Q: The target is an HNH endonuclease signature motif containing protein from Corynebacterium, possibly a single domain of it.

Target sequence: MDQAAMRVSPAYSTPPLIGAYVEGRDGVCRWPGCNRPAFSCQKDHRIDFSEGGKTTAGNLASLCQHHHNIKTDRSAFYIMDPHSGDIVWLFQDGRWEYDEPQGPLATKNKNWALTVAQAIAARRRNAAKERTDT

Starting minibinder: MSKSEEKKIVEKKMKKKVKEFVKAMKKGGSKGEKKAIKLAEEILILVAALMSGKYKYYLEALNQ

In silico complex, binder last:
Amino acid sequence: MDQAAMRVSPAYSTPPLIGAYVEGRDGVCRWPGCNRPAFSCQKDHRIDFSEGGKTTAGNLASLCQHHHNIKTDRSAFYIMDPHSGDIVWLFQDGRWEYDEPQGPLATKNKNWALTVAQAIAARRRNAAKERTDT
Amino acid sequence: MSKSEEKKIVEKKMKKKVKEFVKAMKKGGSKGEKKAIKLAEEILILVAALMSGKYKYYLEALNQ
């Protein structure tokens, strides 16, 4: 019983320095239109810790408890640019929302260009590999 | 084709791929995750189209 609190133990908890940076980047909850201060948010892993997701700033987003619960219920998903912290939220009815980090530590020159170029390159490599696999 | 028409094509593809992505993620498993990764790449290309206004360029990139 008193061991239940240890399941949210330091083994996957956010180190304080990384957490402070993420809060300073995000400013508020990253759910579109939410204004809950990032310092009162949970740090959500975009790549689950159990699937090898490292605790890095590019893998963490601030979500308030309410929106963290909605995301955990698989009602919404997101893709984040690990360089800028920009997020595209994806909903099951096909709607999508773009969200930018609003804190003082957010980058000023933001775009998906590097992440998109990597996606295009990956598609081309996979297509070429399939053509050569006999 | 006008830019307005190209934008509508991108938005229609985006909506469809987002629905497929969420479905693949909720299904899970090895096949669901593999499909979701491919869809995420396609969604990123469409986001680039919507953010840049270069709809034709990114539609062509999507089809390669």

A: All structures and binding changes here are computed from modelled interfaces, not measured.

Q: The first step edits the binder's first helix: K to H at position 19 and V to Y at position 22. What happens?

A: Predicted affinity is lower. H19 keeps the old lysine's contact with the target's D93 but trades G94 for a hydrogen bond to the Q92 backbone. V22 sits against the target's F77, L90, F91 and Q92; tyrosine adds backbone hydrogen bonds but stops packing on F77. The site may favor a compact side chain, though either edit could be responsible. Both are dropped.

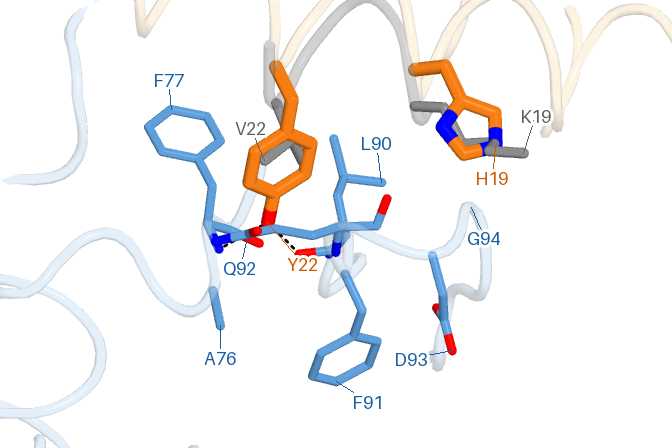
V22Y and K19H near the target's F77, L90 and Q92 to G94, with old side chains gray, new ones orange and target residues blue. Each close-up shows one of several predicted models, with close polar atoms joined by dashes; only those that persist from model to model count as bonds in the text.

Q: What about K to S at position 15, in the first helix, with L to I at position 44, in the second?

A: Predicted affinity is higher, and both edits carry forward. Serine only grazes the target's G94, where lysine rested. Isoleucine keeps leucine's contacts with the target's I79, W112 and A119 and adds T115 and V116, so its branched shape may fill this largely hydrophobic site better. Elsewhere, the binder picks up the target's F49, and its E33 is no longer near the like-charged target E51. Neither edit can take sole credit.

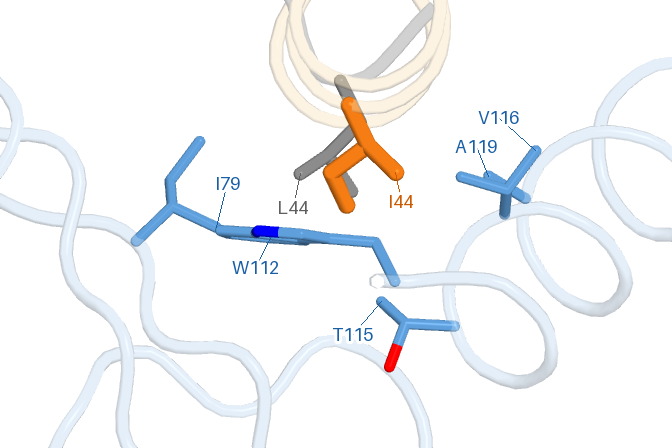
L44I among the target's I79, W112, T115, V116 and A119.

Q: And I to K at position 37, in the second helix?

A: This edit gives higher predicted affinity and joins the best design so far. The contacts don't explain why. Isoleucine leans on the target's F49, whereas lysine has no steady partner. The binder's F21 and A40 also leave F49, and its E33 is back near the target's E51.

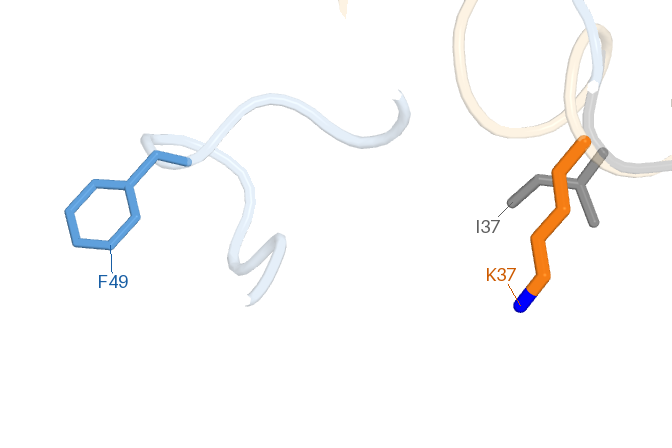
I37K beside the target's F49.

Q: Suppose V goes to T at position 18, in the first helix, and I back to L at position 44?

A: Predicted affinity is lower than for the best design so far, so neither stays. Valine touches the target's L90, G94 and W96; threonine, similar in size but more polar, loses W96. Leucine gives up the target's T115, V116 and A119. Both thin out the packing and could contribute, even though contact with the target's F49 returns.

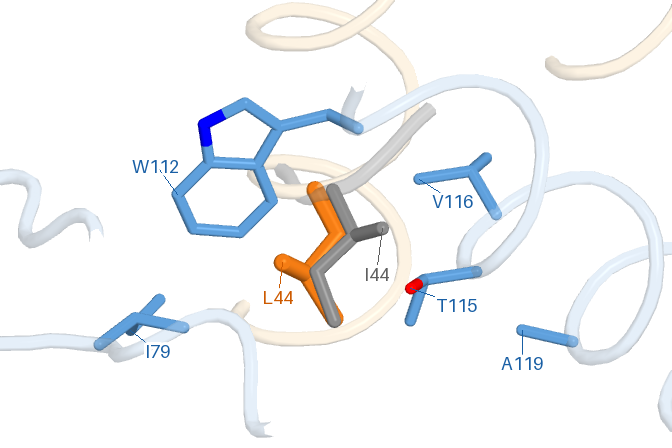
I44L by the target's I79, W112, T115, V116 and A119.

Q: How about V to F at position 18 and M to V at position 25, both in the first helix?

A: The pair is set aside, with far lower predicted affinity. The model cannot place this variant reliably, so its contacts are unknown. Phenylalanine may be too large for valine's spot by the target's L90 and W96, or the shorter valine may miss methionine's contact with the target's F77.

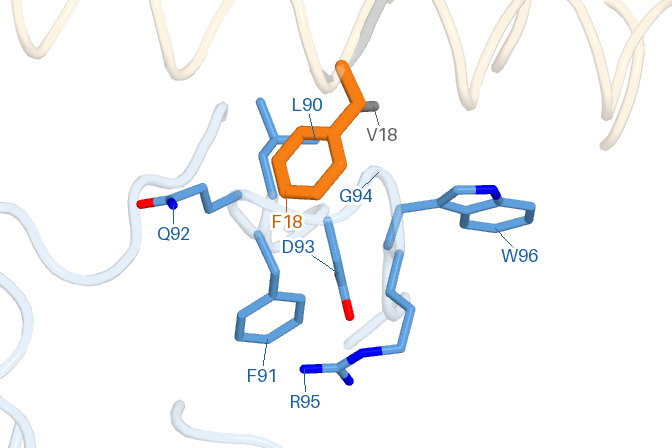
V18F laid onto the earlier design's pose, near the target's L90, G94 and W96.

Q: What comes of E to P at position 41 and L to E at position 50, in the second helix?

A: Lower predicted affinity, and both are discarded. Proline keeps glutamate's contact with the target's A119 and adds A122, but it tends to disrupt helices. E50 still lies against the target's W96 and gains a hydrogen bond to it, yet puts a charge where leucine offers a nonpolar surface. Either cost might outweigh the additions. The binder's F21 also shifts from the target's F77 to I79.

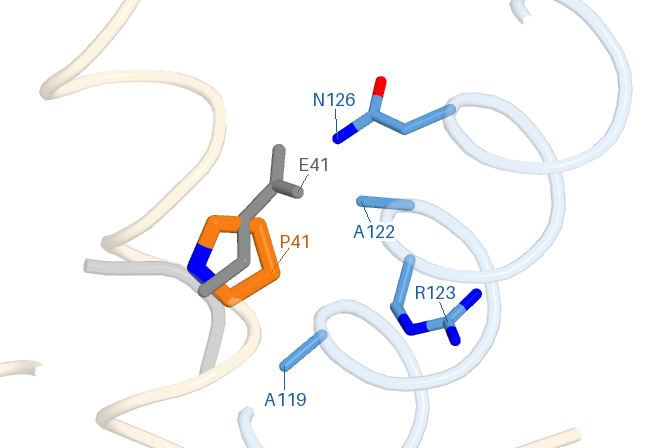
E41P near the target's A119, A122 and R123.

Q: What does K to N at position 19 do, together with I to F at position 44?

A: Predicted affinity is much lower, and the edits are not kept. Asparagine hydrogen-bonds to the target's G94 backbone but loses lysine's contact with D93. Phenylalanine reaches the target's M80 while leaving V116 and A119. The binder's E42 and V47 also stop packing on the target's R123 and V88, respectively. The ring may be shifting the helix, though the edits' effects are mixed here.

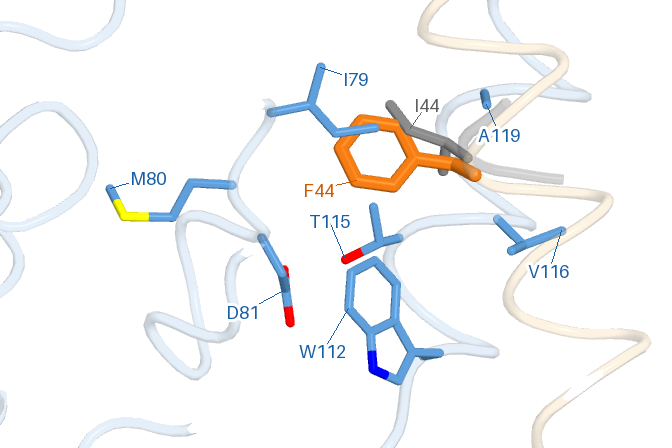
I44F near the target's I79, M80, W112 and V116.

Q: And K to R at position 26, in the first helix, with I to V at position 43, in the second?

A: Predicted affinity is about the same, so the best design so far stands. Arginine preserves lysine's hydrogen bond to the target's R74 backbone and its contact with F77, and adds Q92. Valine meets the target's I79 and L90 just as isoleucine does. Both edits conserve the chemistry, which probably explains the tolerance.

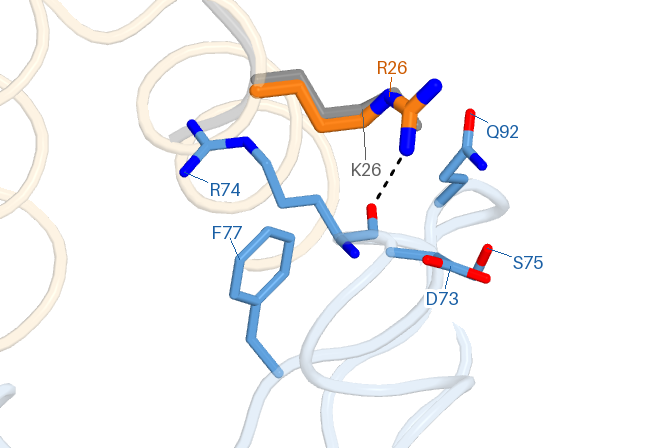
K26R beside the target's R74, F77 and Q92.

Q: What if M becomes R at position 14, in the first helix, and I becomes T at position 43?

A: That leaves predicted affinity far lower, and neither is adopted. No trustworthy bound arrangement emerges. In the best design so far, M14 rests on the target's W96, and I43 on its I79 and L90. Adding a charge and a hydroxyl at these hydrophobic contacts is a plausible cause, but the blame cannot be divided.

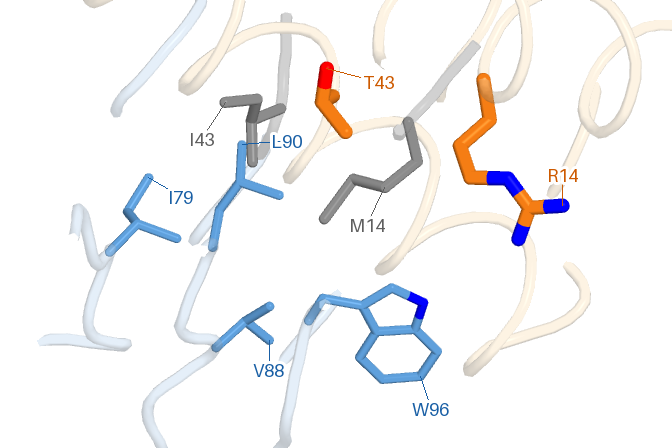
M14R and I43T with the target's I79, V88, L90 and W96.

Q: How does K to Q at position 38, in the second helix, fare?

A: Predicted affinity is essentially unchanged, and lysine stays. It only brushes the target's E130, and glutamine only brushes R123. The position appears too peripheral for its charge to matter much.

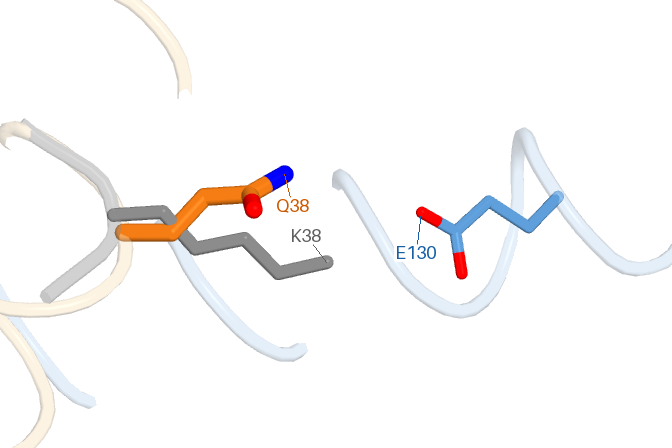
K38Q near the target's E130.

Q: And M to L at position 51, also in the second helix?

A: There is no real change in predicted affinity, so methionine remains. Leucine keeps the contact with the target's Y98 and adds W112. Either nonpolar side chain seems to suit this aromatic surface.

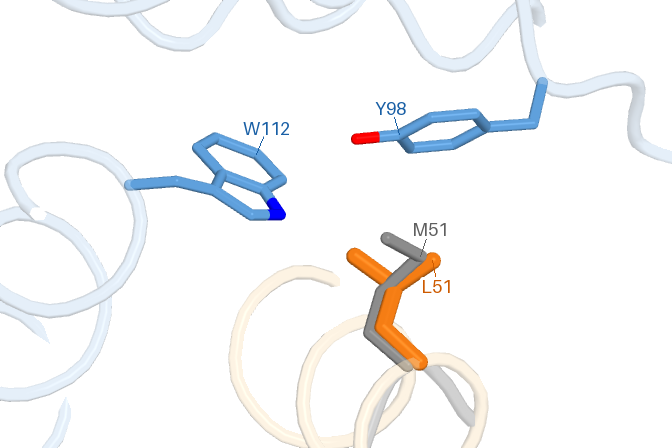
M51L against the target's Y98 and W112.

Q: What about M to F at position 25?

A: With phenylalanine, predicted affinity is lower, and the edit is dropped. It retains methionine's contact with the target's F77 and the backbone hydrogen bond to R74, and now packs against R74 too. The binder also regains the target's F49. These contacts don't account for the decline; perhaps flexible methionine fits better than a rigid ring.

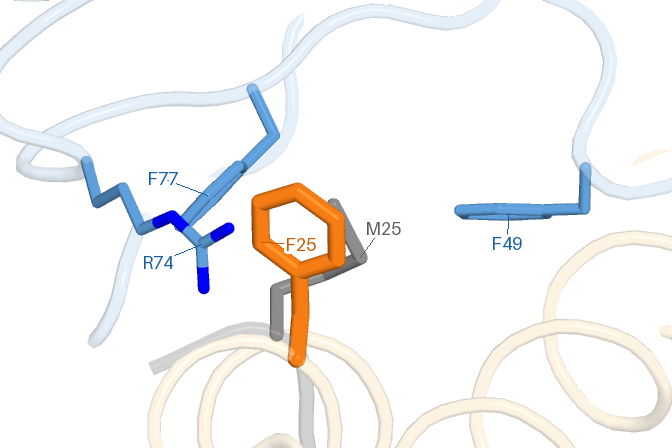
M25F by the target's F49, R74 and F77.

Q: What does I to F at position 44 do alone?

A: Predicted affinity is lower, so isoleucine stays. Again the ring trades the target's V116 and A119 for M80. Nearby, the binder's I43 loses the target's L90, and its V47 loses V88, suggesting that the bulk unsettles neighboring packing. The decline is smaller than with N19 present, so that edit probably carries its own cost.

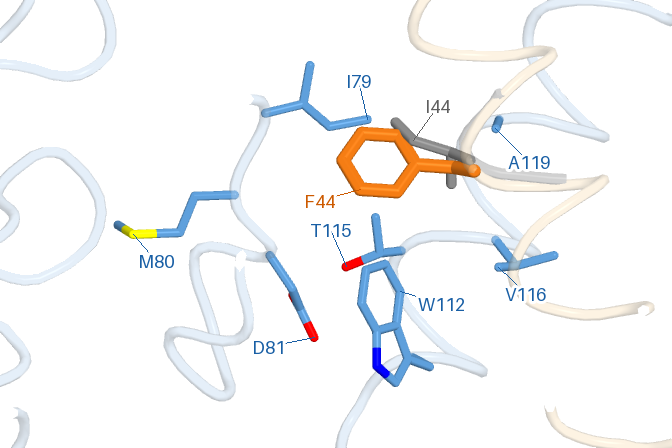
I44F among the target's I79, M80, W112, T115 and A119.

Q: Take E to L at position 33 and E to R at position 42, in the second helix. What follows?

A: Together they give lower predicted affinity and are not carried forward. Leucine removes the like-charge pairing with the target's E51 but finds no steady contact. Arginine replaces E42's salt bridge to the target's R123 with neighboring positive charges. That repulsion is the likelier cause, although it is not isolated.

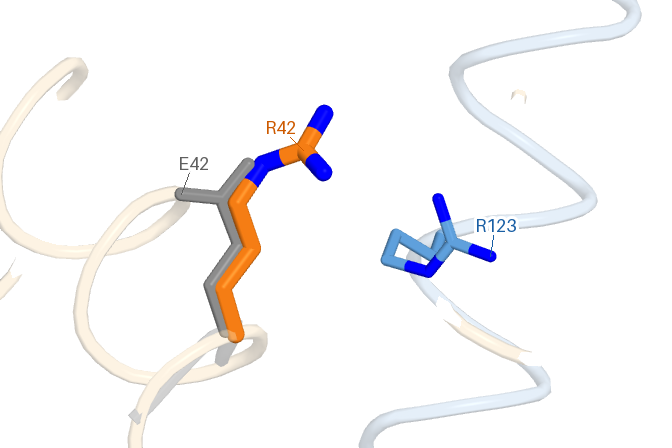
E42R next to the target's R123.

Q: And V to N at position 18?

A: This single edit makes predicted affinity much lower, so valine is retained. Asparagine still touches the target's L90 and G94 and hydrogen-bonds to the G94 backbone, but loses W96. The binder's S15 also loses the hydrogen bond it makes to that backbone in the best design so far. Alongside the threonine and phenylalanine variants, this suggests a site suited to a small nonpolar residue.

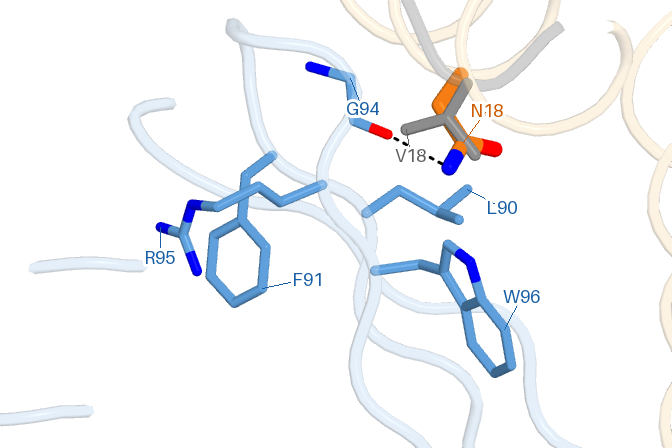
V18N near the target's L90, G94 and W96.

Q: What happens with V to F at position 22 and L to Y at position 50?

A: Predicted affinity comes out lower, and both are left behind. Phenylalanine keeps valine's target contacts and adds A76, while tyrosine rests on the target's W96 as leucine does. However, the binder's M25 loses its backbone hydrogen bond to the target's R74, K26 leaves F77, and E41 leaves A119. One or both rings may be nudging the binder out of place.

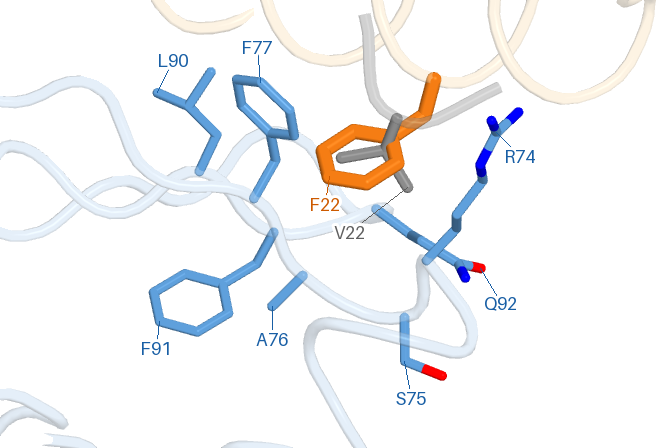
V22F near the target's A76, F77, L90 and Q92.

Q: Which design is best overall?

A: The one from the third step, with higher predicted affinity than the start and a confidently modelled interface. It carries K to S at position 15, I to K at position 37 and L to I at position 44.

Its sequence: MSKSEEKKIVEKKMSKKVKEFVKAMKKGGSKGEKKAKKLAEEIIILVAALMSGKYKYYLEALNQ

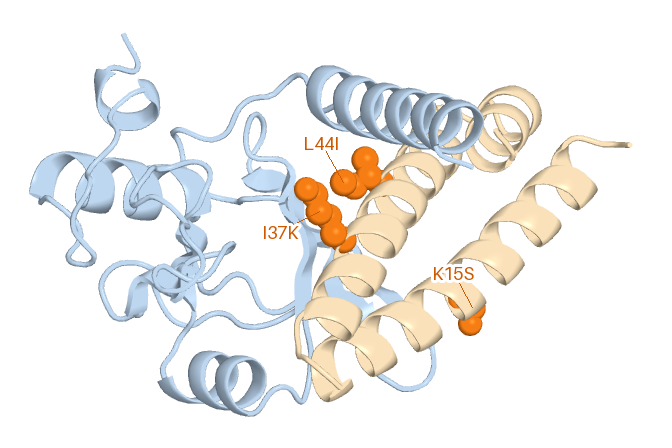
The final complex, with the target pale blue, the binder pale orange and the changed side chains as orange spheres.

Q: What does this target want from a binder?

A: The predictions favor closely fitting nonpolar side chains along the binder's first two helices. Best supported are valine at 18, against the target's L90 and W96; isoleucine at 44, between its I79, W112 and V116; and methionine at 25, on its F77. Paired edits also point to compact V22, hydrophobic residues at 14, 43 and 50, and an acidic residue at 42 facing the target's R123. Lysine at 37 is preferred for unclear reasons, while 26, 38, 43 and 51 tolerate the mild edits tried.

The predictions disfavor aromatic rings at 25 and 44 and asparagine at 18. Less certainly, they argue against rings at 18 and 22, proline at 41, positive charge at 42 and polar residues on the hydrophobic face, even those that add a hydrogen bond.